# An antibody Fv against a Comamonadaceae polyketide cyclase

## The starting interface

The starting design is an antibody Fv modelled against a polyketide cyclase from Comamonadaceae.

Target: MHTFSTSIDIAQPVERAWSVMIDVDHWHEWTPSITSVRRLGGQPLAVGSRVLIRQPMFPPALWAVSALVPGERFSWVSVAPGLRVTGHHDVVPISGGSRATLGIEIDGLCGGLWARLTRAISERYLGYEAQGLKARAGDGAYRHGGLPRSPHR

Starting design: VH: QVQLQESGPGLVKPSETLSLTCTVSGGSISSNFWSWIRQPPGKGLEWIGYIHPSFGAFYNPSLKSRVTISVDTAKNQFSLNLNSVTAADTAVYYCARNEELDISRNRVYFIMDVWGQGTPVTVSS VL: DIVMTQSPLSLPVTPGEPASMSCRSSQSLLFSGGNSFLDWYLQKPGQSPQLLIYLASNRASGVSDRFSGSGSGTNFTLKISRVEAEDVGVYYCMQNFQAPPTFGPGTKVDIK

Here is the predicted structure of the unmutated complex.
């Protein structure tokens, strides 16, 4: 098993960071490492939801949600011959905001080779996701359900 | 015209692995997701899972621990392995093509528009 | 899993007459864009299933306009305007709103 992860601190409430994180339909709007997102099924994101993701330099992947705790975390799994990749996404409250953690676990007979070949790209893409999440969560605080700000300078 | 044909042993002993192959003709296996479905004698249909050569596989949670679906693009075939079978796995097994329909800009819907003729499998001592 | 039910389970029909059957789901299959994720299949005797109707009301390619699907949310109907002998078989509804896709128990249509 091989893992890559990154964390980022966001000067926003955990509810706002979560609302951006769980909105997977729009990840391509703020994540440079994601070309397209297409969902299967009609339900809100839940365990068993399936998401088709295209990324530069990687094969297209089908992700299936394996765990979801509202307001806290979700995980999803992509399976290919000899390869199992799990993506982890969580937010926790901290002093002054929230901390988001994004990670992947790589398993299977081909996992060690895949991890070695893709280490730099995987770390870069996690960084893009983390920075994009932080930027999106901070963008337009009035638009994402936070308390109204005073209109004053 | 895309056509699908299942093949494999019709009799499998309990605790062994059921292995089936679906051969795709008249079209490329790389273009679609491909499903396996089964129907026990005199009963309804149960979806087993699907695979796409590029996107990977997804399995029915009820069978996930025992099932593997694989694809061989060179032979234009996809296969089903079901481990540790019991009499409850006796069924006619079908393969099917999932055709993609765009519902909205980022939602897709699968329909099973082409089916194989089915292959009966009996699990018996 | 979403549970699908169908009624009647057995439907004797007379050729030339209309026929109707129902399908219900344990949860709404309605997507916010207006489609219900419900498909109908026919399995004729000794044959594999064939797609008849998708997304509640759309006929699949090559399917006679004698077949029509209707309904939304949790209640769906399949109608045959004039039954023919070739319509004998088991009609299954299937939801693909939520994984895994699940089938109803079927309505068996036989000539009286």
């Amino acid at each position: 098993m091989h893992t890559f992860s990154t964390s980022i601190d966001i000067a926003q409430p955990v509810e706002r960071a979560w609302s951006v994180m769980i909105d997977v339909d729009h990840w391509h709007e703020w994540t440079p490492s994601i070309t397209s997102v297409r969902r299967l099924g009609g339900q809100p994101l839940a365990v068993g939801s399936r998401v088709l993701i295209r990324q530069p330099m990687f094969p297209p992947a089908l992700w299936a949600v394996s765990a979801l705790v509202p307001g806290e975390r979700f995980s999803w799994v992509s399976v290919a011959p000899g390869l199992r990749v799990t993506g982890h996404h969580d937010v926790v409250p901290i002093s002054g905001g929230s901390r988001a953690t994004l990670g992947i676990e790589i398993d299977g007979l081909c996992g060690g080779l895949w991890a070695r070949l893709t280490r730099a790209i995987s770390e870069r893409y996690l960084g893009y996701e983390a920075q994009g999440l932080k930027a999106r969560a901070g963008d337009g605080a009035y638009r994402h359900g936070g308390l109204p700000r005073s209109p004053h300078r | 015209q895309v056509q699908l044909q299942e093949s494999g042993p019709g009799l499998v002993k309990p605790s062994e692995t059921l292995s089936l192959t679906c051969t795709v003709s008249g079209g490329s296996i790389s273009s679609n997701f491909w499903s396996w479905i089964r129907q026990p004698p005199g009963k309804g249909l149960e979806w087993i899972g699907y695979i796409h050569p590029s996107f990977g596989a997804f399995y029915n949670p009820s069978l996930k621990s025992r099932v593997t679906i694989s694809v061989d693009t060179a032979k234009n075939q996809f296969s089903l392995n079901l481990n540790s079978v019991t009499a409850a796995d006796t069924a006619v097994y079908y393969c099917a093509r999932n055709e993609e329909l765009d519902i909205s800009r980022n939602r897709v819907y699968f329909i099973m528009d082409v089916w194989g003729q089915g292959t009966p499998v009996t699990v018996s001592s | 899993d979403i549970v699908m039910t169908q009624s009647p389970l057995s439907l004797p029909v007379t050729p030339g007459e209309p026929a109707s059957m129902s399908c219900r789901s344990s949860q709404s299959l309605l997507f916010s864009g207006g489609n219900s994720f419900l498909d109908w299949y026919l399995q004729k005797p000794g044959q594999s299933p064939q797609l008849l109707i998708y997304l509640a009301s759309n006929r699949a390619s090559g399917v006679s306009d004698r077949f029509s699907g209707s309904g939304s949310g949790t209640n769906f109907t399949l109608k045959i305007s004039r039954v023919e002998a070739e319509d004998v078989g088991v009609y299954y509804c299937m939801q693909n709103f939520q994984a895994p896709p699940t089938f109803g128990p079927g309505t068996k249509v036989d000539i009286k």

Numbering is sequential along each chain, not by an antibody scheme. Binder residues are marked VH or VL, and unmarked residues belong to the target. All structures and outcomes are computed, not measured, with each design judged at its predicted interface.

CDR-H3 runs along the target strand bearing Arg38 and Arg39, while CDR-H2 covers a neighboring surface around Arg50, Leu52 and Pro60 to Ala64. The light chain meets the loop from Gly41 to Gln43. Each mutant is made from, and compared with, the baseline, meaning the best design so far.

## CDR-H3 and CDR-H2

Changing VH arginine 107 to tyrosine gives a far poorer predicted binder. The arginine forms a salt bridge with Asp25, hydrogen-bonds to the Gly41 backbone and lies against Arg39 despite their like charges. The mutant has no reliable pose, suggesting that tyrosine cannot replace these interactions in this background.

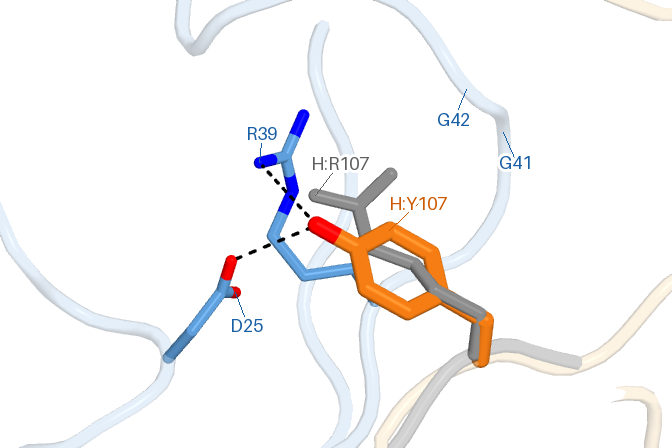
VH arginine 107 (gray, old) to tyrosine (orange, new), with target residues Asp25, Arg39, Gly41 and Gly42 in blue. Here and below, any dashes link polar atoms that lie close in one sampled model; the text counts only contacts that most of the models share.

The next mutant takes VH phenylalanine 55, aspartate 102 and asparagine 106 each to leucine, and VH arginine 107 to glutamate. It is a much poorer predicted binder, with no dependable placement. The mutations remove an aromatic ring from the Leu52 patch and polar side chains facing Arg38 and Asp25, but their effects cannot be separated.

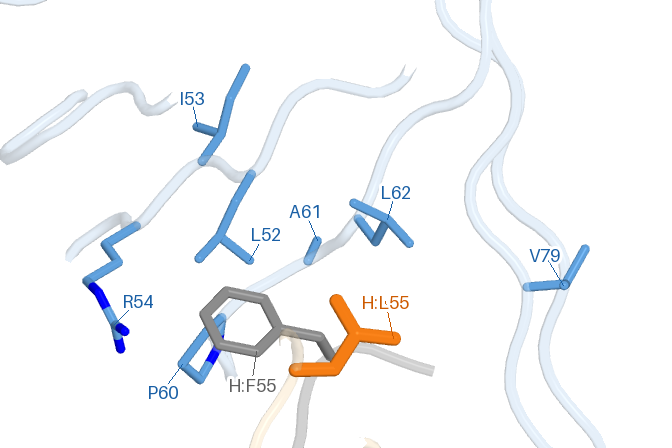
VH phenylalanine 55 to leucine, near Leu52, Pro60 and Leu62.

## CDR-L3 and the heavy-chain loops

With VL alanine 99 to glycine, the Fv is a better predicted binder and becomes the baseline. Alanine rests against Arg50, whereas glycine only grazes Gly48 and Arg50. Losing the methyl group may relieve crowding or let the loop relax.

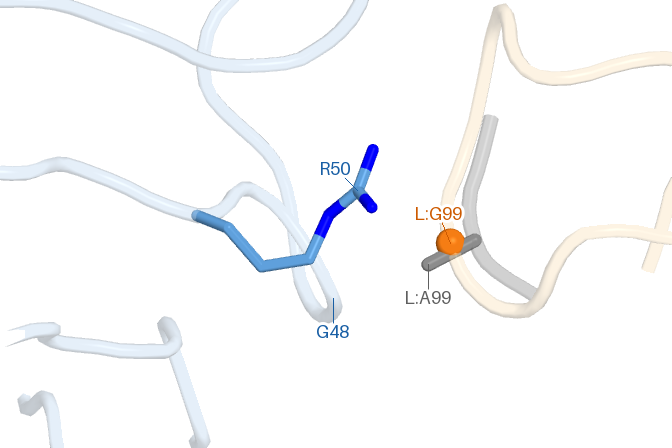
VL alanine 99 to glycine, beside Gly48 and Arg50.

Combining VH phenylalanines 55 and 58 to tryptophan, VH arginine 107 to proline and VL glycine 99 to arginine yields a far poorer predicted binder. No convincing complex emerges. Larger rings may overfill the surfaces at Leu52 and Ala64, proline cannot pair with Asp25, and the new arginine would approach the positive Arg50.

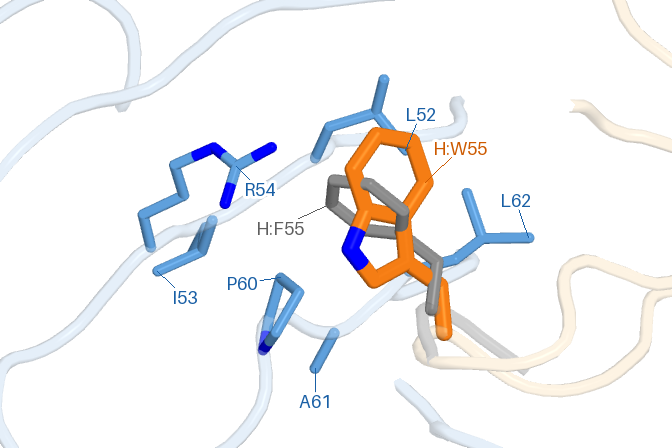
VH phenylalanine 55 to tryptophan, overlaid on the baseline pose near Leu52, Pro60 and Leu62.

VH alanine 57 to tryptophan also makes a much poorer predicted binder. In the baseline, this alanine shares a backbone hydrogen bond with Val79. The mutant cannot be placed with confidence, perhaps because the loop as it stands does not accommodate the large ring.

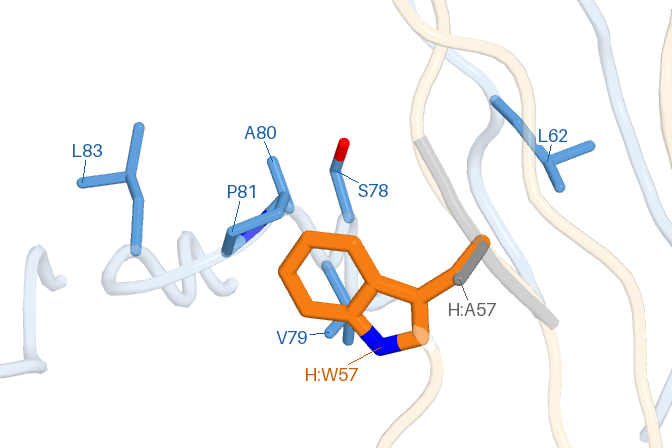
VH alanine 57 to tryptophan, overlaid on the baseline pose near Val79, Ala80 and Pro81.

Together, VH proline 53 to serine, VH alanine 57 to tryptophan, VH arginine 107 to tyrosine and VL phenylalanine 97 to tyrosine produce a better predicted binder, and all are carried forward. VH Trp57 trades the backbone bond for nonpolar contact with Val79, Ala80 and Pro81. VH Tyr107 gives up the salt bridge but packs against and hydrogen-bonds to Asp25, Arg39 and Gln43. VL Tyr97 keeps its hold on Gly42 and now bonds to the Gln43 backbone. VL Phe31 and VL Ser32 also engage Gln43, while some other light-chain packing on this loop is lost.

The tryptophan and the VH tyrosine each fared badly alone, so context evidently matters. VH position 53 has no steady target contact before or after, though replacing proline might free CDR-H2 to seat the tryptophan. No single mutation can be credited.

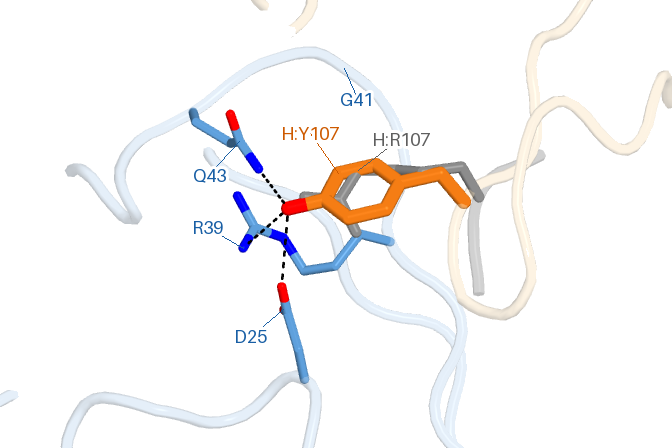
VH arginine 107 to tyrosine, among Asp25, Arg39, Gly41 and Gln43.

A far poorer predicted binder results from VH tryptophan 57 to alanine, VH tyrosine 107 to glutamate, VL glycine 33 to glutamate and VL tyrosine 97 to phenylalanine. Its position on the target is unresolved. It lacks the ring that covered Val79 to Pro81 and would put negative charge near Asp25, either of which could contribute. VL Gly33 had no steady contact to lose.

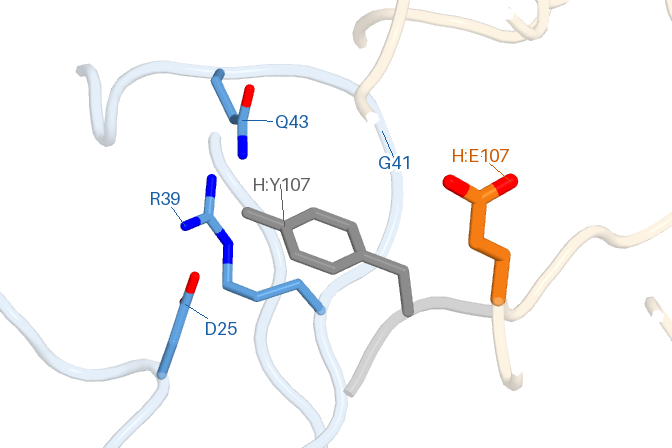
VH tyrosine 107 to glutamate, overlaid on the baseline pose near Asp25, Arg39 and Gln43.

Changing VH phenylalanine 55 to isoleucine, VH phenylalanine 58 to aspartate, VH tyrosine 107 to histidine and VH phenylalanine 110 to leucine gives a poorer predicted binder. VH Ile55 still covers the Leu52 patch but loses the backbone bond to Leu62. VH Asp58 gains a salt bridge with Arg50 and leaves Ala64, and VH Leu110 stays on Leu40. VH His107 retains only packing against Arg39, and the VH Glu100 salt bridge to Arg38 disappears. The losses apparently outweigh the new charge pair and added contacts from VH Asn106.

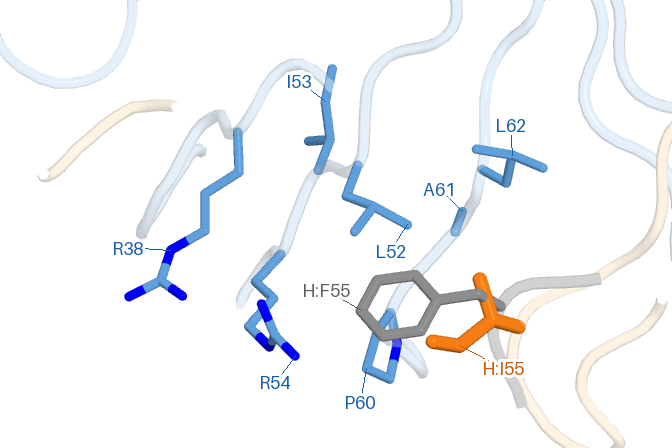
VH phenylalanine 55 to isoleucine, beside Leu52, Pro60, Ala61 and Leu62.

## The Gly41 loop and the base of CDR-H3

The mutant with VH asparagine 106 to lysine, VH tyrosine 107 to glutamate, VL phenylalanine 37 to leucine and VL tyrosine 97 to serine is a much poorer predicted binder. Modelling finds no trustworthy pose. Aromatic cover is removed from Gly41, Gly42 and Gln43 at once, and the lysine may sit badly near Arg39.

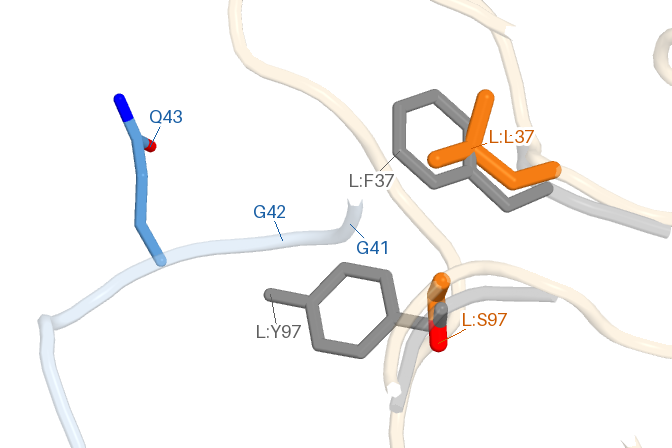
VL tyrosine 97 to serine and VL phenylalanine 37 to leucine, overlaid on the baseline pose at Gly41 to Gln43.

VL phenylalanine 37 to isoleucine leaves a far poorer predicted binder. The phenyl ring lies on Gly41, which isoleucine does not steadily reach. Hydrogen bonds from VH Tyr107 to Arg39 and from VL Ser32 to Gln43 are also lost. Glycine leaves its backbone exposed, so a flat ring plausibly suits it better than a short, branched side chain.

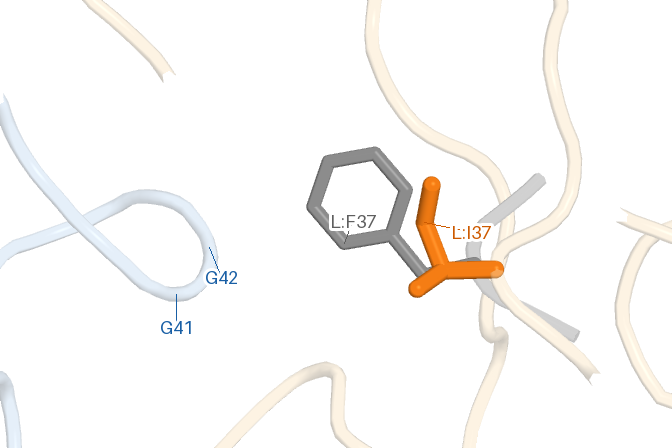
VL phenylalanine 37 to isoleucine, beside Gly41 and Gly42.

Mutating VH asparagine 98 to aspartate makes the Fv a much poorer predicted binder, without a settled pose. The asparagine has no steady target contact, so contacts do not explain this. A new charge at the base of CDR-H3 might disturb the loop.

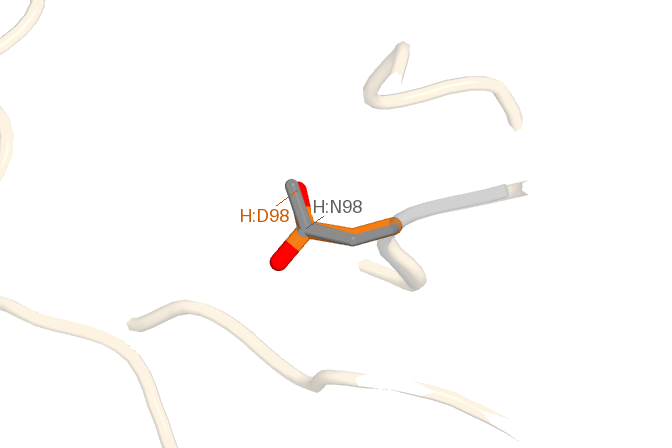
VH asparagine 98 to aspartate, overlaid on the baseline pose, with no target residue close enough to draw.

## The Arg50 and Gly41 contacts

VL glycine 99 to phenylalanine gives a far poorer predicted binder. Where glycine only brushes Arg50, the ring presses on it, and the Fv shifts. VH Tyr50 loses its hydrogen bond to Arg50, and VH Tyr107 loses Gln43. Together with the earlier preference for glycine over alanine, this suggests little room here.

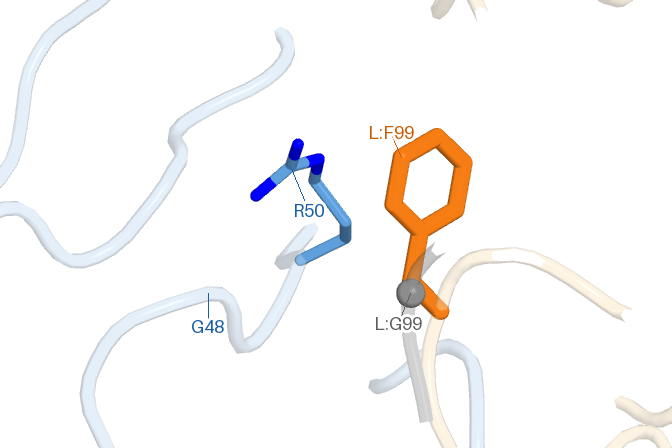
VL glycine 99 to phenylalanine, beside Gly48 and Arg50.

With VH serine 54 to leucine, VH tyrosine 107 to serine, VH phenylalanine 110 to tyrosine and VL glycine 99 to lysine, the design is a much poorer predicted binder. Its docking is uncertain. Possible causes include added bulk at Pro60, lost reach toward Asp25 and Gln43, a hydroxyl near Leu40 and a long positive side chain beside Arg50.

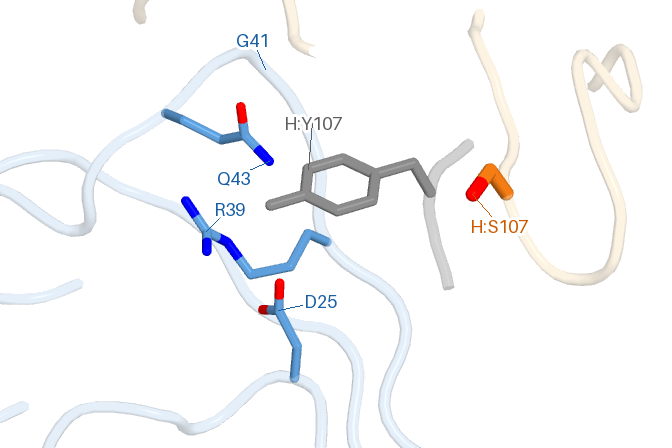
VH tyrosine 107 to serine, overlaid on the baseline pose near Asp25, Arg39 and Gln43.

On its own, VL phenylalanine 37 to leucine is a poorer predicted binder, though the drop is smaller than with isoleucine. Leucine keeps contact with Gly41, which may explain the difference, but probably covers it less well than the ring.

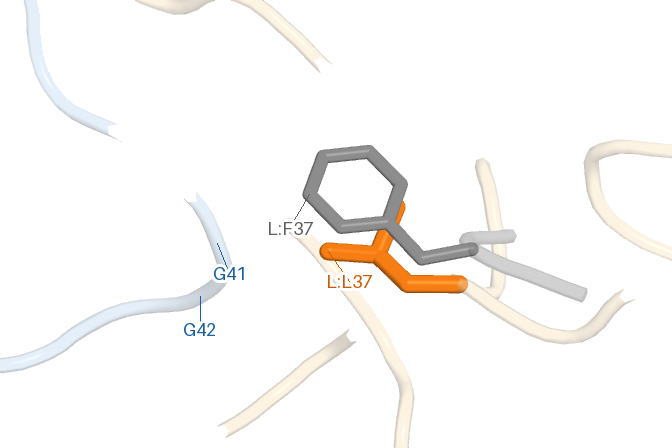
VL phenylalanine 37 to leucine, beside Gly41 and Gly42.

A better predicted binder comes from VL proline 100 to alanine, and it becomes the baseline. Neither residue steadily touches the target, but the backbone of neighboring VL Gly99 gains a hydrogen bond to Arg50. Removing the proline ring probably lets CDR-L3 adjust toward that arginine.

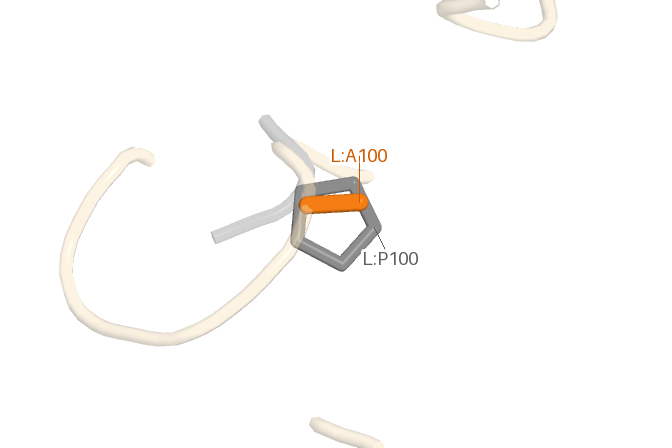
VL proline 100 to alanine, with no target residue close enough to draw.

## The Arg38 contact

VH glutamate 100 to tyrosine yields a poorer predicted binder. The salt bridge with Arg38 becomes a hydrogen bond, suggesting that a neutral polar group is an inadequate substitute for the negative charge.

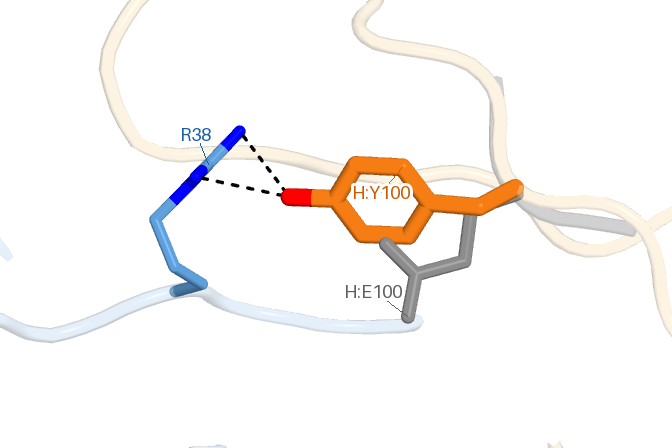
VH glutamate 100 to tyrosine, beside Arg38.

## The resulting design

The best design carries VH Ser53, VH Trp57, VH Tyr107, VL Tyr97, VL Gly99 and VL Ala100. It is a far better predicted binder than the start, with a confidently modelled interface.

Final design: VH: QVQLQESGPGLVKPSETLSLTCTVSGGSISSNFWSWIRQPPGKGLEWIGYIHSSFGWFYNPSLKSRVTISVDTAKNQFSLNLNSVTAADTAVYYCARNEELDISRNYVYFIMDVWGQGTPVTVSS VL: DIVMTQSPLSLPVTPGEPASMSCRSSQSLLFSGGNSFLDWYLQKPGQSPQLLIYLASNRASGVSDRFSGSGSGTNFTLKISRVEAEDVGVYYCMQNYQGAPTFGPGTKVDIK

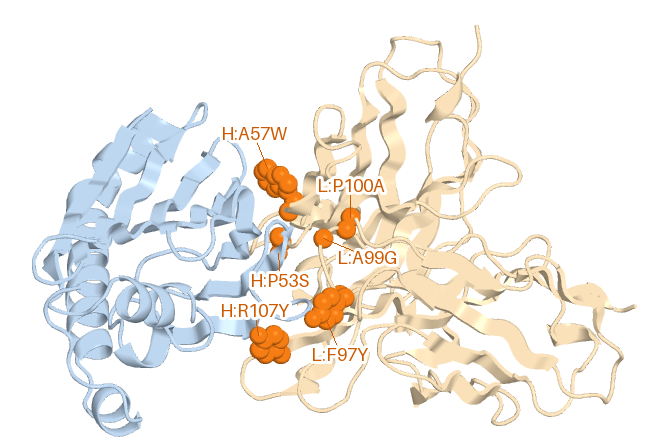
The whole final complex, with the target pale blue, the binder pale orange and side chains that differ from the start as orange spheres.

## What the target wants

The predictions favor acidic partners for Arg38, supplied by VH Glu100 and VH Asp102, while VH Asn106 and VH Val108 pair with the Arg39 backbone. Nonpolar surfaces are covered by aromatic rings: VH Phe33 and VH Phe55 around Leu52, VH Phe58 at Ala64 and VH Phe110 at Leu40. The Gly41 loop favors a flat ring at VL 37 and also carries VL Tyr97. Beside Arg50, which bonds to VH Tyr50, the preference is for glycine at VL 99 followed by alanine in place of proline.

VH Trp57 on Val79 to Pro81 and VH Tyr107 between Asp25, Arg39 and Gln43 are favored only as a set with VH Ser53 and VL Tyr97. The predictions argue against bulk at VL 99, aliphatic replacements at VL 37, aspartate at VH 98 and loss of the charge at VH 100. Glutamate at VH 107 appears only in poorer predicted binders, although it is never tested alone.